A tyrosine on a helix, next to a short run of strands, is the landmark of this site on a carbonic anhydrase from the Parcubacteria group. The binder is a 118-residue nanobody, numbered straight along its chain rather than by an antibody scheme. Every structure and outcome here is a computed prediction, untested by experiment.

Target: MAPEEPSSHSCQAVVLHCIDFRFKKELDTYLNQRFPKGYDLISLAGSCMGLLSDEDHRKLLLEQFQISSRLHHPKTIALVQHEDCGAYGGSGAFRTPEEELEHQGQELQKASVLLKEHFSQHQIETYFIGLSGELVSM

Starting nanobody: QVQLVESGGGLVQPGGSLRLSCVDSRSVLVVYGRNWYRQAPGKERELVAALLVLRRIEYADSVKGRFTISRDNAKNTVYLQMRDLKPEDTAVYYCNLKQSPKEEDPPWGQGTQVTVSS

Structure prediction before any mutation:
């Protein structure tokens, strides 16, 4: 039997992002370019906040990552935070845009550490997306 | 891989103007900052202008009010509009593109020479 994996059951990544509709088009464009062979998508309000501040949401999210890993074999987990996220109080919760970016970067790093404990074989990519459509690797 | 090509340099008299262009031929979608640097002979490379995420723009003190950085998204091009040029603006001008705030050594291109002399 050839050791060829069926392409319809394997994907390149599993992505966690926020439900916020304002970023969907730009994020979709990038994800299709970065992961052209497909990716699983997990949407939760606040995105990484669900991993860091709520035990029930963390459990649910970890289960989704585990299901994606078992069934679709992604090598990459991608985490996406965004500008003006309501779960974090919006941009107005920060004194400057630099503080907002730094805070969301810290959230991404904390979430990455947590996920590495459970998914040590995966590469973890972390992103921030702004209201103007700019996407930043964090 | 990021691939950037600078153009638009030349010889100009003091008080003149030039517009430099920097084309991103790979159309990179992940961008923290688009920067212009310059290097005069015998000097260290210095930041001239930066167009950063979240609508931030920075200029070196020596060029504020005279240089303007901008972008045309449709052409994947970053511009440096230089006005009121002075002999001390003579340098090779380089652009680069940082994809992360932590990126320390993005690749450099050949640059474009700007010479300001009477």
């Amino acid at each position: 039997m050839a050791p060829e994996e069926p392409s319809s059951h394997s994907c390149q990544a599993v992505v966690l992002h926020c439900i916020d509709f304002r970023f969907k088009k730009e994020l979709d464009t990038y994800l299709n370019q970065r992961f052209p062979k497909g990716y699983d998508l997990i949407s939760l309000a606040g995105s990484c906040m669900g991993l860091l501040s709520d035990e029930d949401h963390r459990k649910l999210l970890l289960e989704q990552f585990q299901i994606s890993s078992r069934l679709h074999h992604p090598k990459t987990i991608a985490l996406v935070q965004h500008e003006d996220c309501g779960a974090y109080g919006g941009s107005g919760a920060f004194r400057t845009p630099e503080e907002e970016l730094e805070h969301q970067g810290q959230e991404l790093q904390k979430a990455s550490v947590l996920l590495k404990e459970h998914f040590s074989q995966h590469q973890i990519e972390t992103y921030f997306i702004g209201l103007s459509g700019e996407l930043v690797s964090m | 891989q990021v691939q950037l090509v600078e153009s638009g340099g030349g010889l100009v008299q003091p008080g003149g103007s030039l517009r430099l262009s920097c084309v991103d031929s790979r159309s990179v979608l992940v961008v923290y900052g688009r920067n212009w640097y310059r290097q005069a002979p015998g000097k260290e490379r210095e930041l001239v202008a930066a167009l950063l995420v979240l609508r931030r723009i920075e200029y070196a003190d020596s060029v504020k009010g005279r240089f303007t950085i901008s972008r045309d998204n449709a052409k994947n091009t970053v511009y440096l509009q230089m006005r009121d040029l002075k002999p001390e603006d003579t340098a090779v001008y380089y652009c680069n593109l940082k994809q992360s705030p932590k990126e320390e050594d993005p690749p450099w291109g050949q640059g474009t020479q700007v010479t300001v002399s009477s």

That tyrosine is the target's Y30. The nanobody's CDR1 loop lies against it and the strand holding L135 to S137, CDR2 reaches toward the target's E83 and E98, and CDR3 meets the strand's end. Each round changes the baseline, the best design so far.

Round 1. The binder's L29, in CDR1, rests against target Y30. Does L29P strengthen the nanobody's hold?

Prediction: No, modelled binding gets far weaker, and the nanobody has no reliable placement. Proline restricts the backbone and may force this loop out of shape.

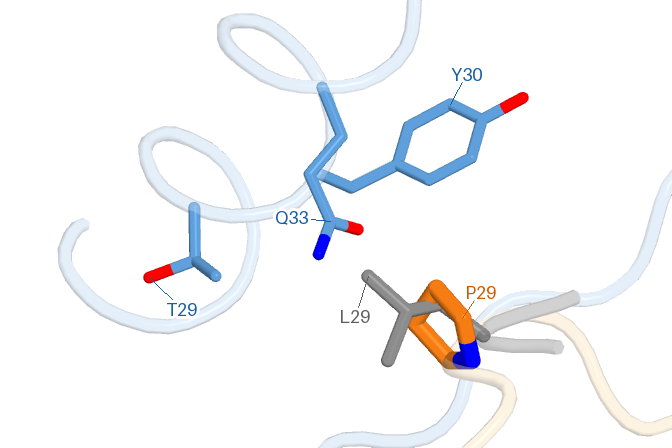
L29P beside target T29, Y30 and Q33, with the old side chain gray, the new one orange and target residues blue. Here and below, any dashes link polar atoms that lie close in one sampled model; the text counts only contacts that most of the models share.

Round 2. L29P, at the contact with target Y30, now comes with L52K and V53I in CDR2. The binder's L52 has no lasting contact, while its V53 lies on target E134 and V136. Is this variant predicted to bind more strongly?

Prediction: No, it appears to bind far more weakly, with no dependable pose. The proline alone did similar damage, so we learn little about its companions.

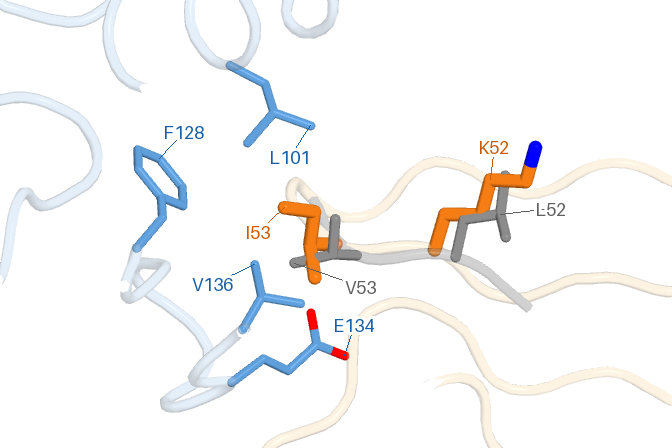
V53I and L52K, with target L101, F128, E134 and V136.

Round 3. Take L29I, V30A and S100R. The binder's L29 touches target Y30, its V30 nestles among target Y30, L135, V136 and S137, and its S100, in CDR3, hydrogen-bonds to the S137 backbone. Does binding drop?

Prediction: Yes, computed binding drops sharply, and the interface becomes uncertain. Alanine may underfill the valine's niche, though any of the changes could be responsible.

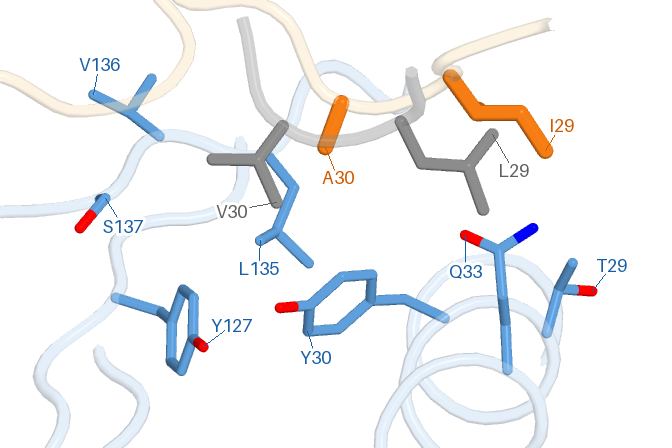
V30A and L29I laid onto the baseline pose, near target Y30, L135, V136 and S137.

Round 4. L29F and V30G replace the same CDR1 pair beside target Y30, and P101F replaces a CDR3 proline that leans on target M138. If built, would this variant beat the baseline?

Prediction: Probably not; it is expected to fall far short. No convincing pose emerges. Losing the valine and adding bulky rings could both spoil the fit.

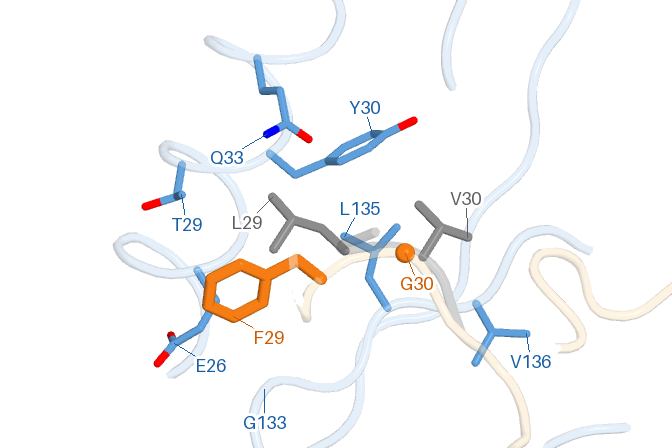
L29F and V30G laid onto the baseline pose, near target Y30, Q33, L135 and V136.

Round 5. The binder's V30 bridges target Y30 and the strand from L135 to S137. Does V30P alone tighten the hold?

Prediction: No, predicted binding gets much weaker, with no clear docking position. Proline may distort the backbone next to binder V31, which hydrogen-bonds to target L135.

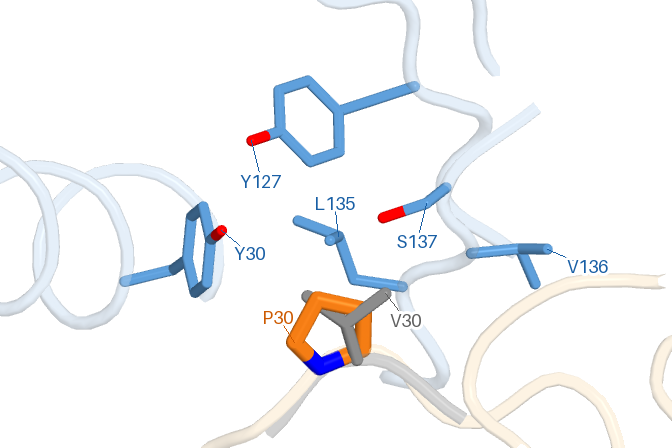
V30P among target Y30, Y127, L135, V136 and S137.

Round 6. The changes are L29F, Y32M and R55H. In CDR1, L29 meets target Y30 and Y32 presses on target L101 and V136; in CDR2, R55 forms a salt bridge with target E83. Is stronger binding predicted?

Prediction: No, it appears far weaker, and the pose is unresolved. Histidine is shorter than arginine and mostly neutral, so the salt bridge probably suffers, but its share of the loss is unknown.

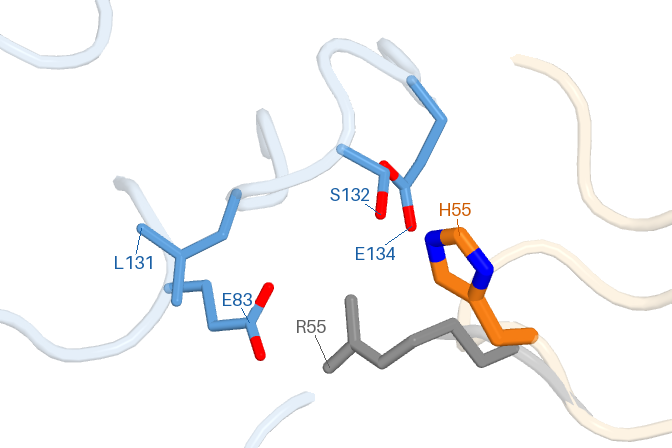
R55H laid onto the baseline pose, near target E83, S132 and E134.

Round 7. Y32F removes only the hydroxyl from the binder tyrosine lying against target L101 and V136. Does binding drop?

Prediction: Yes, modelled binding drops steeply, leaving no trustworthy pose. The hydroxyl seems to matter, although the tyrosine's packing contacts don't explain why.

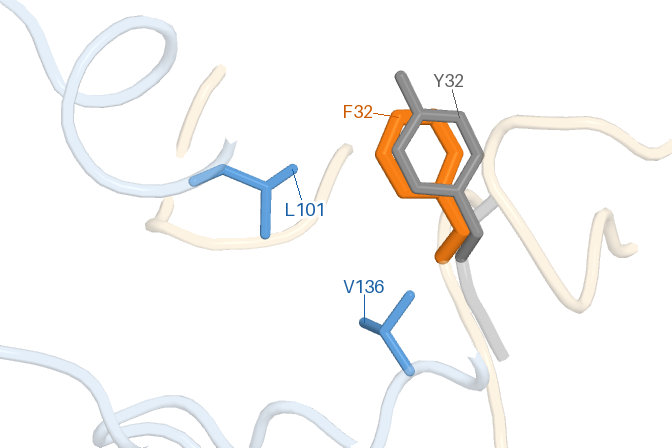
Y32F beside target L101 and V136.

Round 8. V30T changes the binder valine between target Y30 and the strand. With it come L52K, at a position with no steady contact, and L54P, where a CDR2 leucine sits on target E83, P97 and F128. Would this combination outdo the baseline?

Prediction: Most likely, yes, and by a wide computed margin. All three changes enter the baseline. Binder T30 touches target Y30, L135, S137 and now Y127. Binder P54 keeps the leucine's partners and adds target L101, while K52 still has no steady partner.

Threonine keeps valine's branched shape while adding polarity, and proline may steady CDR2 against a largely hydrophobic patch. No single change can take the credit.

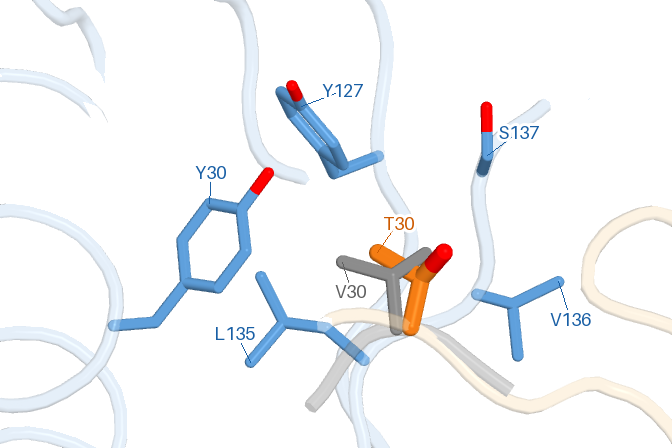
V30T among target Y30, Y127, L135, V136 and S137.

Round 9. The binder's L29 now touches target Y30 and Q33, its T30 sits between helix and strands, and its V53 contacts target E134 and V136. Do L29P, T30N and V53I strengthen the grip?

Prediction: No, expected binding gets far weaker, with no settled placement. L29P was damaging before and may be enough to account for this.

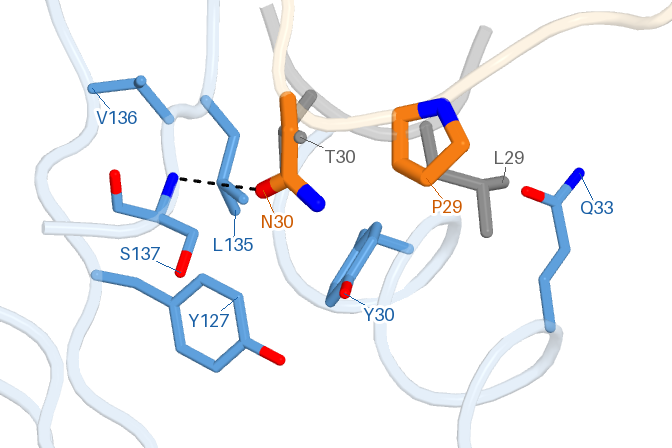
T30N and L29P, with target Y30, Q33, Y127 and L135.

Round 10. Y32W puts a larger ring where the binder's tyrosine meets target L101 and V136. Is this variant predicted to bind more strongly?

Prediction: No, it appears to bind more weakly. Tryptophan keeps the contact with target V136 but loses L101, suggesting that its ring cannot sit as tyrosine's does.

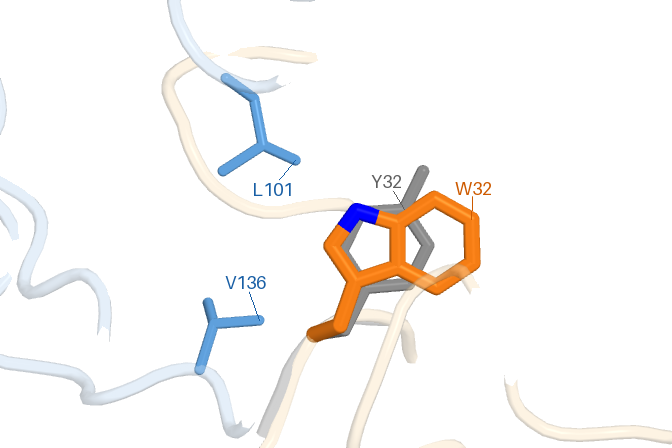
Y32W beside target L101 and V136.

Round 11. Consider Y32I, which swaps that same tyrosine, on target L101 and V136, for a branched aliphatic residue. Does binding fall?

Prediction: Yes, predicted binding falls a long way, and no pose is well supported. Hydrophobicity alone seems insufficient here; tyrosine's shape and polar tip may both count.

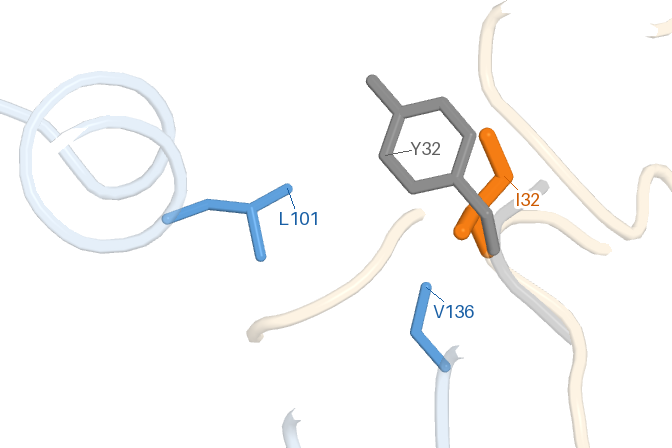
Y32I beside target L101 and V136.

Round 12. L29G removes the binder side chain that rests on target Y30 and Q33. If built, would it beat the baseline?

Prediction: Most likely, yes. Computed binding improves, and L29G joins the baseline. The glycine only grazes target Y30 and L135, but its neighbours step in. Binder S27 hydrogen-bonds to target Q33, and binder V28 settles against Y30 while its backbone also bonds to Q33. Glycine's flexibility probably lets the loop lie closer to the helix, which would fit the poor showing of rigid proline here.

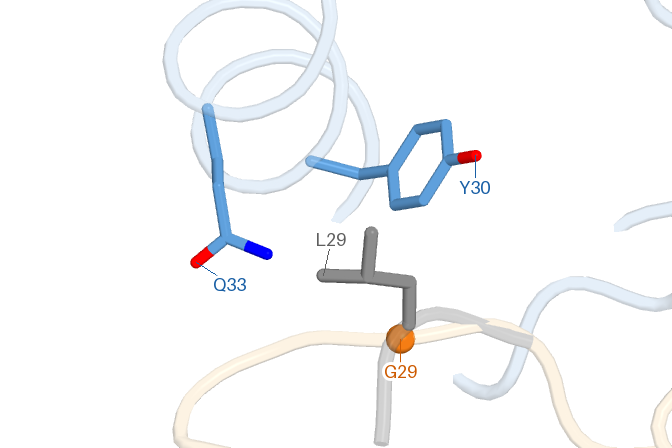
L29G beside target Y30 and Q33.

Round 13. The binder's V28 now lies against target T29, Y30 and Q33. In CDR3, S100 bonds to target S137, and P101 touches target V136 and M138. Do V28M, S100I and P101V strengthen the hold?

Prediction: No, modelled binding gets much weaker, and the placement is doubtful. Isoleucine lacks serine's hydrogen-bonding hydroxyl, one possible cause among changes that affect both loops.

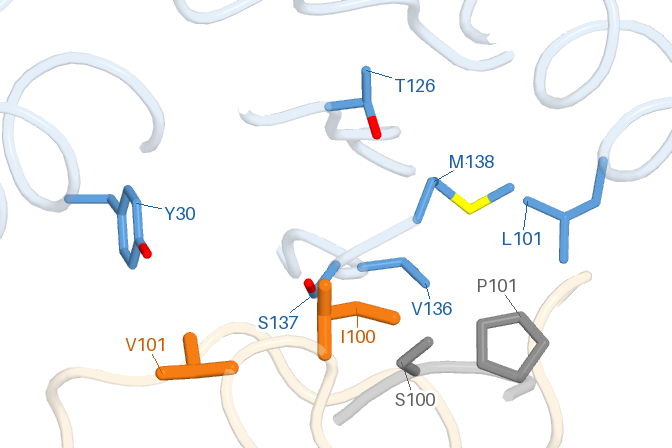
S100I and P101V laid onto the baseline pose, near target V136, S137 and M138.

Round 14. G29R, V31G and Y32G all fall in CDR1, where G29 brushes target Y30 and L135, V31 pairs backbones with L135, and Y32 covers target L101 and V136. Is tighter binding predicted?

Prediction: No, it appears far weaker, without a credible pose. Losing the tyrosine is a likely contributor, given the single changes tried there, and moving the glycines may reshape the loop.

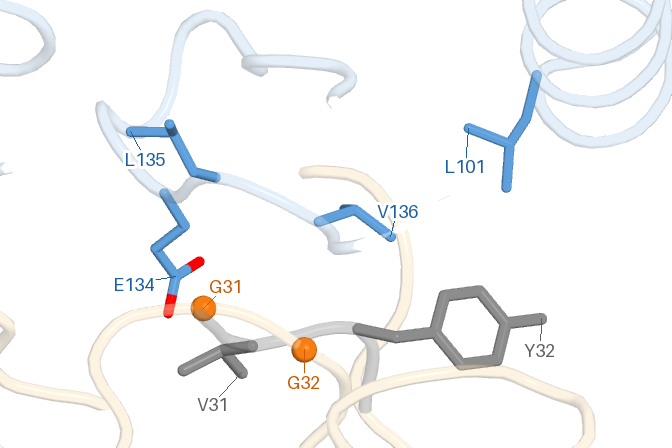
Y32G and V31G laid onto the baseline pose, near target L101, E134, L135 and V136.

Round 15. V28T trades a methyl for a hydroxyl on the binder valine that contacts target T29, Y30 and Q33. Does binding drop?

Prediction: Yes, computed binding drops. The threonine only skims target Y30 and Q33. The hydrogen bonds from binder S27 to target Q33 and from binder N73 to target S132 disappear, as does binder T30's contact with target V136. Binder V31 gains a contact with target E134, but binder E58 ends up near the like-charged target E98. A more polar side chain may loosen the hold on the helix and shift the whole nanobody.

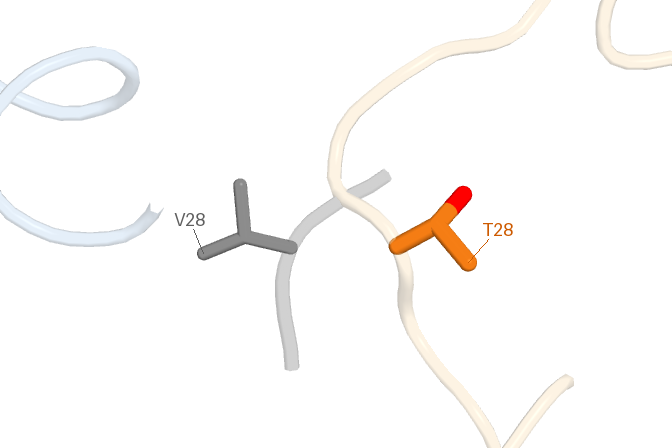
V28T, with the baseline binder laid onto the new pose and no target residue close enough to draw.

The best design is the one from round 12, carrying L29G, V30T, L52K and L54P. It is predicted to bind far better than the start, with a confidently modelled interface.

Final nanobody: QVQLVESGGGLVQPGGSLRLSCVDSRSVGTVYGRNWYRQAPGKERELVAALKVPRRIEYADSVKGRFTISRDNAKNTVYLQMRDLKPEDTAVYYCNLKQSPKEEDPPWGQGTQVTVSS

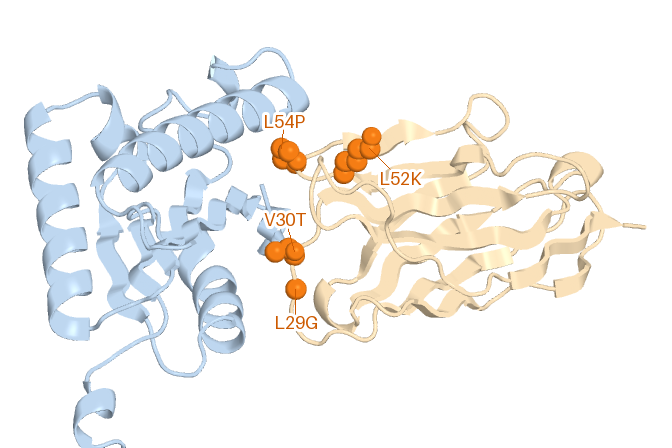
The final complex, with the target pale blue, the binder pale orange and the side chains that differ from the start as orange spheres.

So what does this target want? At its helix, the predictions favor a flexible glycine at binder position 29, with hydrophobic V28 against target Y30 and S27 bonding to target Q33. Binder position 30 suits a small branched residue, threonine in the best design. At position 32, facing target L101 and V136, tyrosine beats every replacement tried. Along the strand, binder V31 and Q99 pair backbones with target L135 and S137, supported by the binder's small, polar S100 and compact P101.

In CDR2, the favored design sets nonpolar V53 and P54 against target F128. Arginines answer the nearby acids: binder R55 pairs with target E83 and E100, and binder R34 and R71 with target E134, though none of these is tested alone.

The predictions argue against proline at binder positions 29 and 30, threonine at 28, and even conservative swaps at 32. They also favor judging a loop as a whole, since giving up one side chain's contacts can let its neighbours make better ones.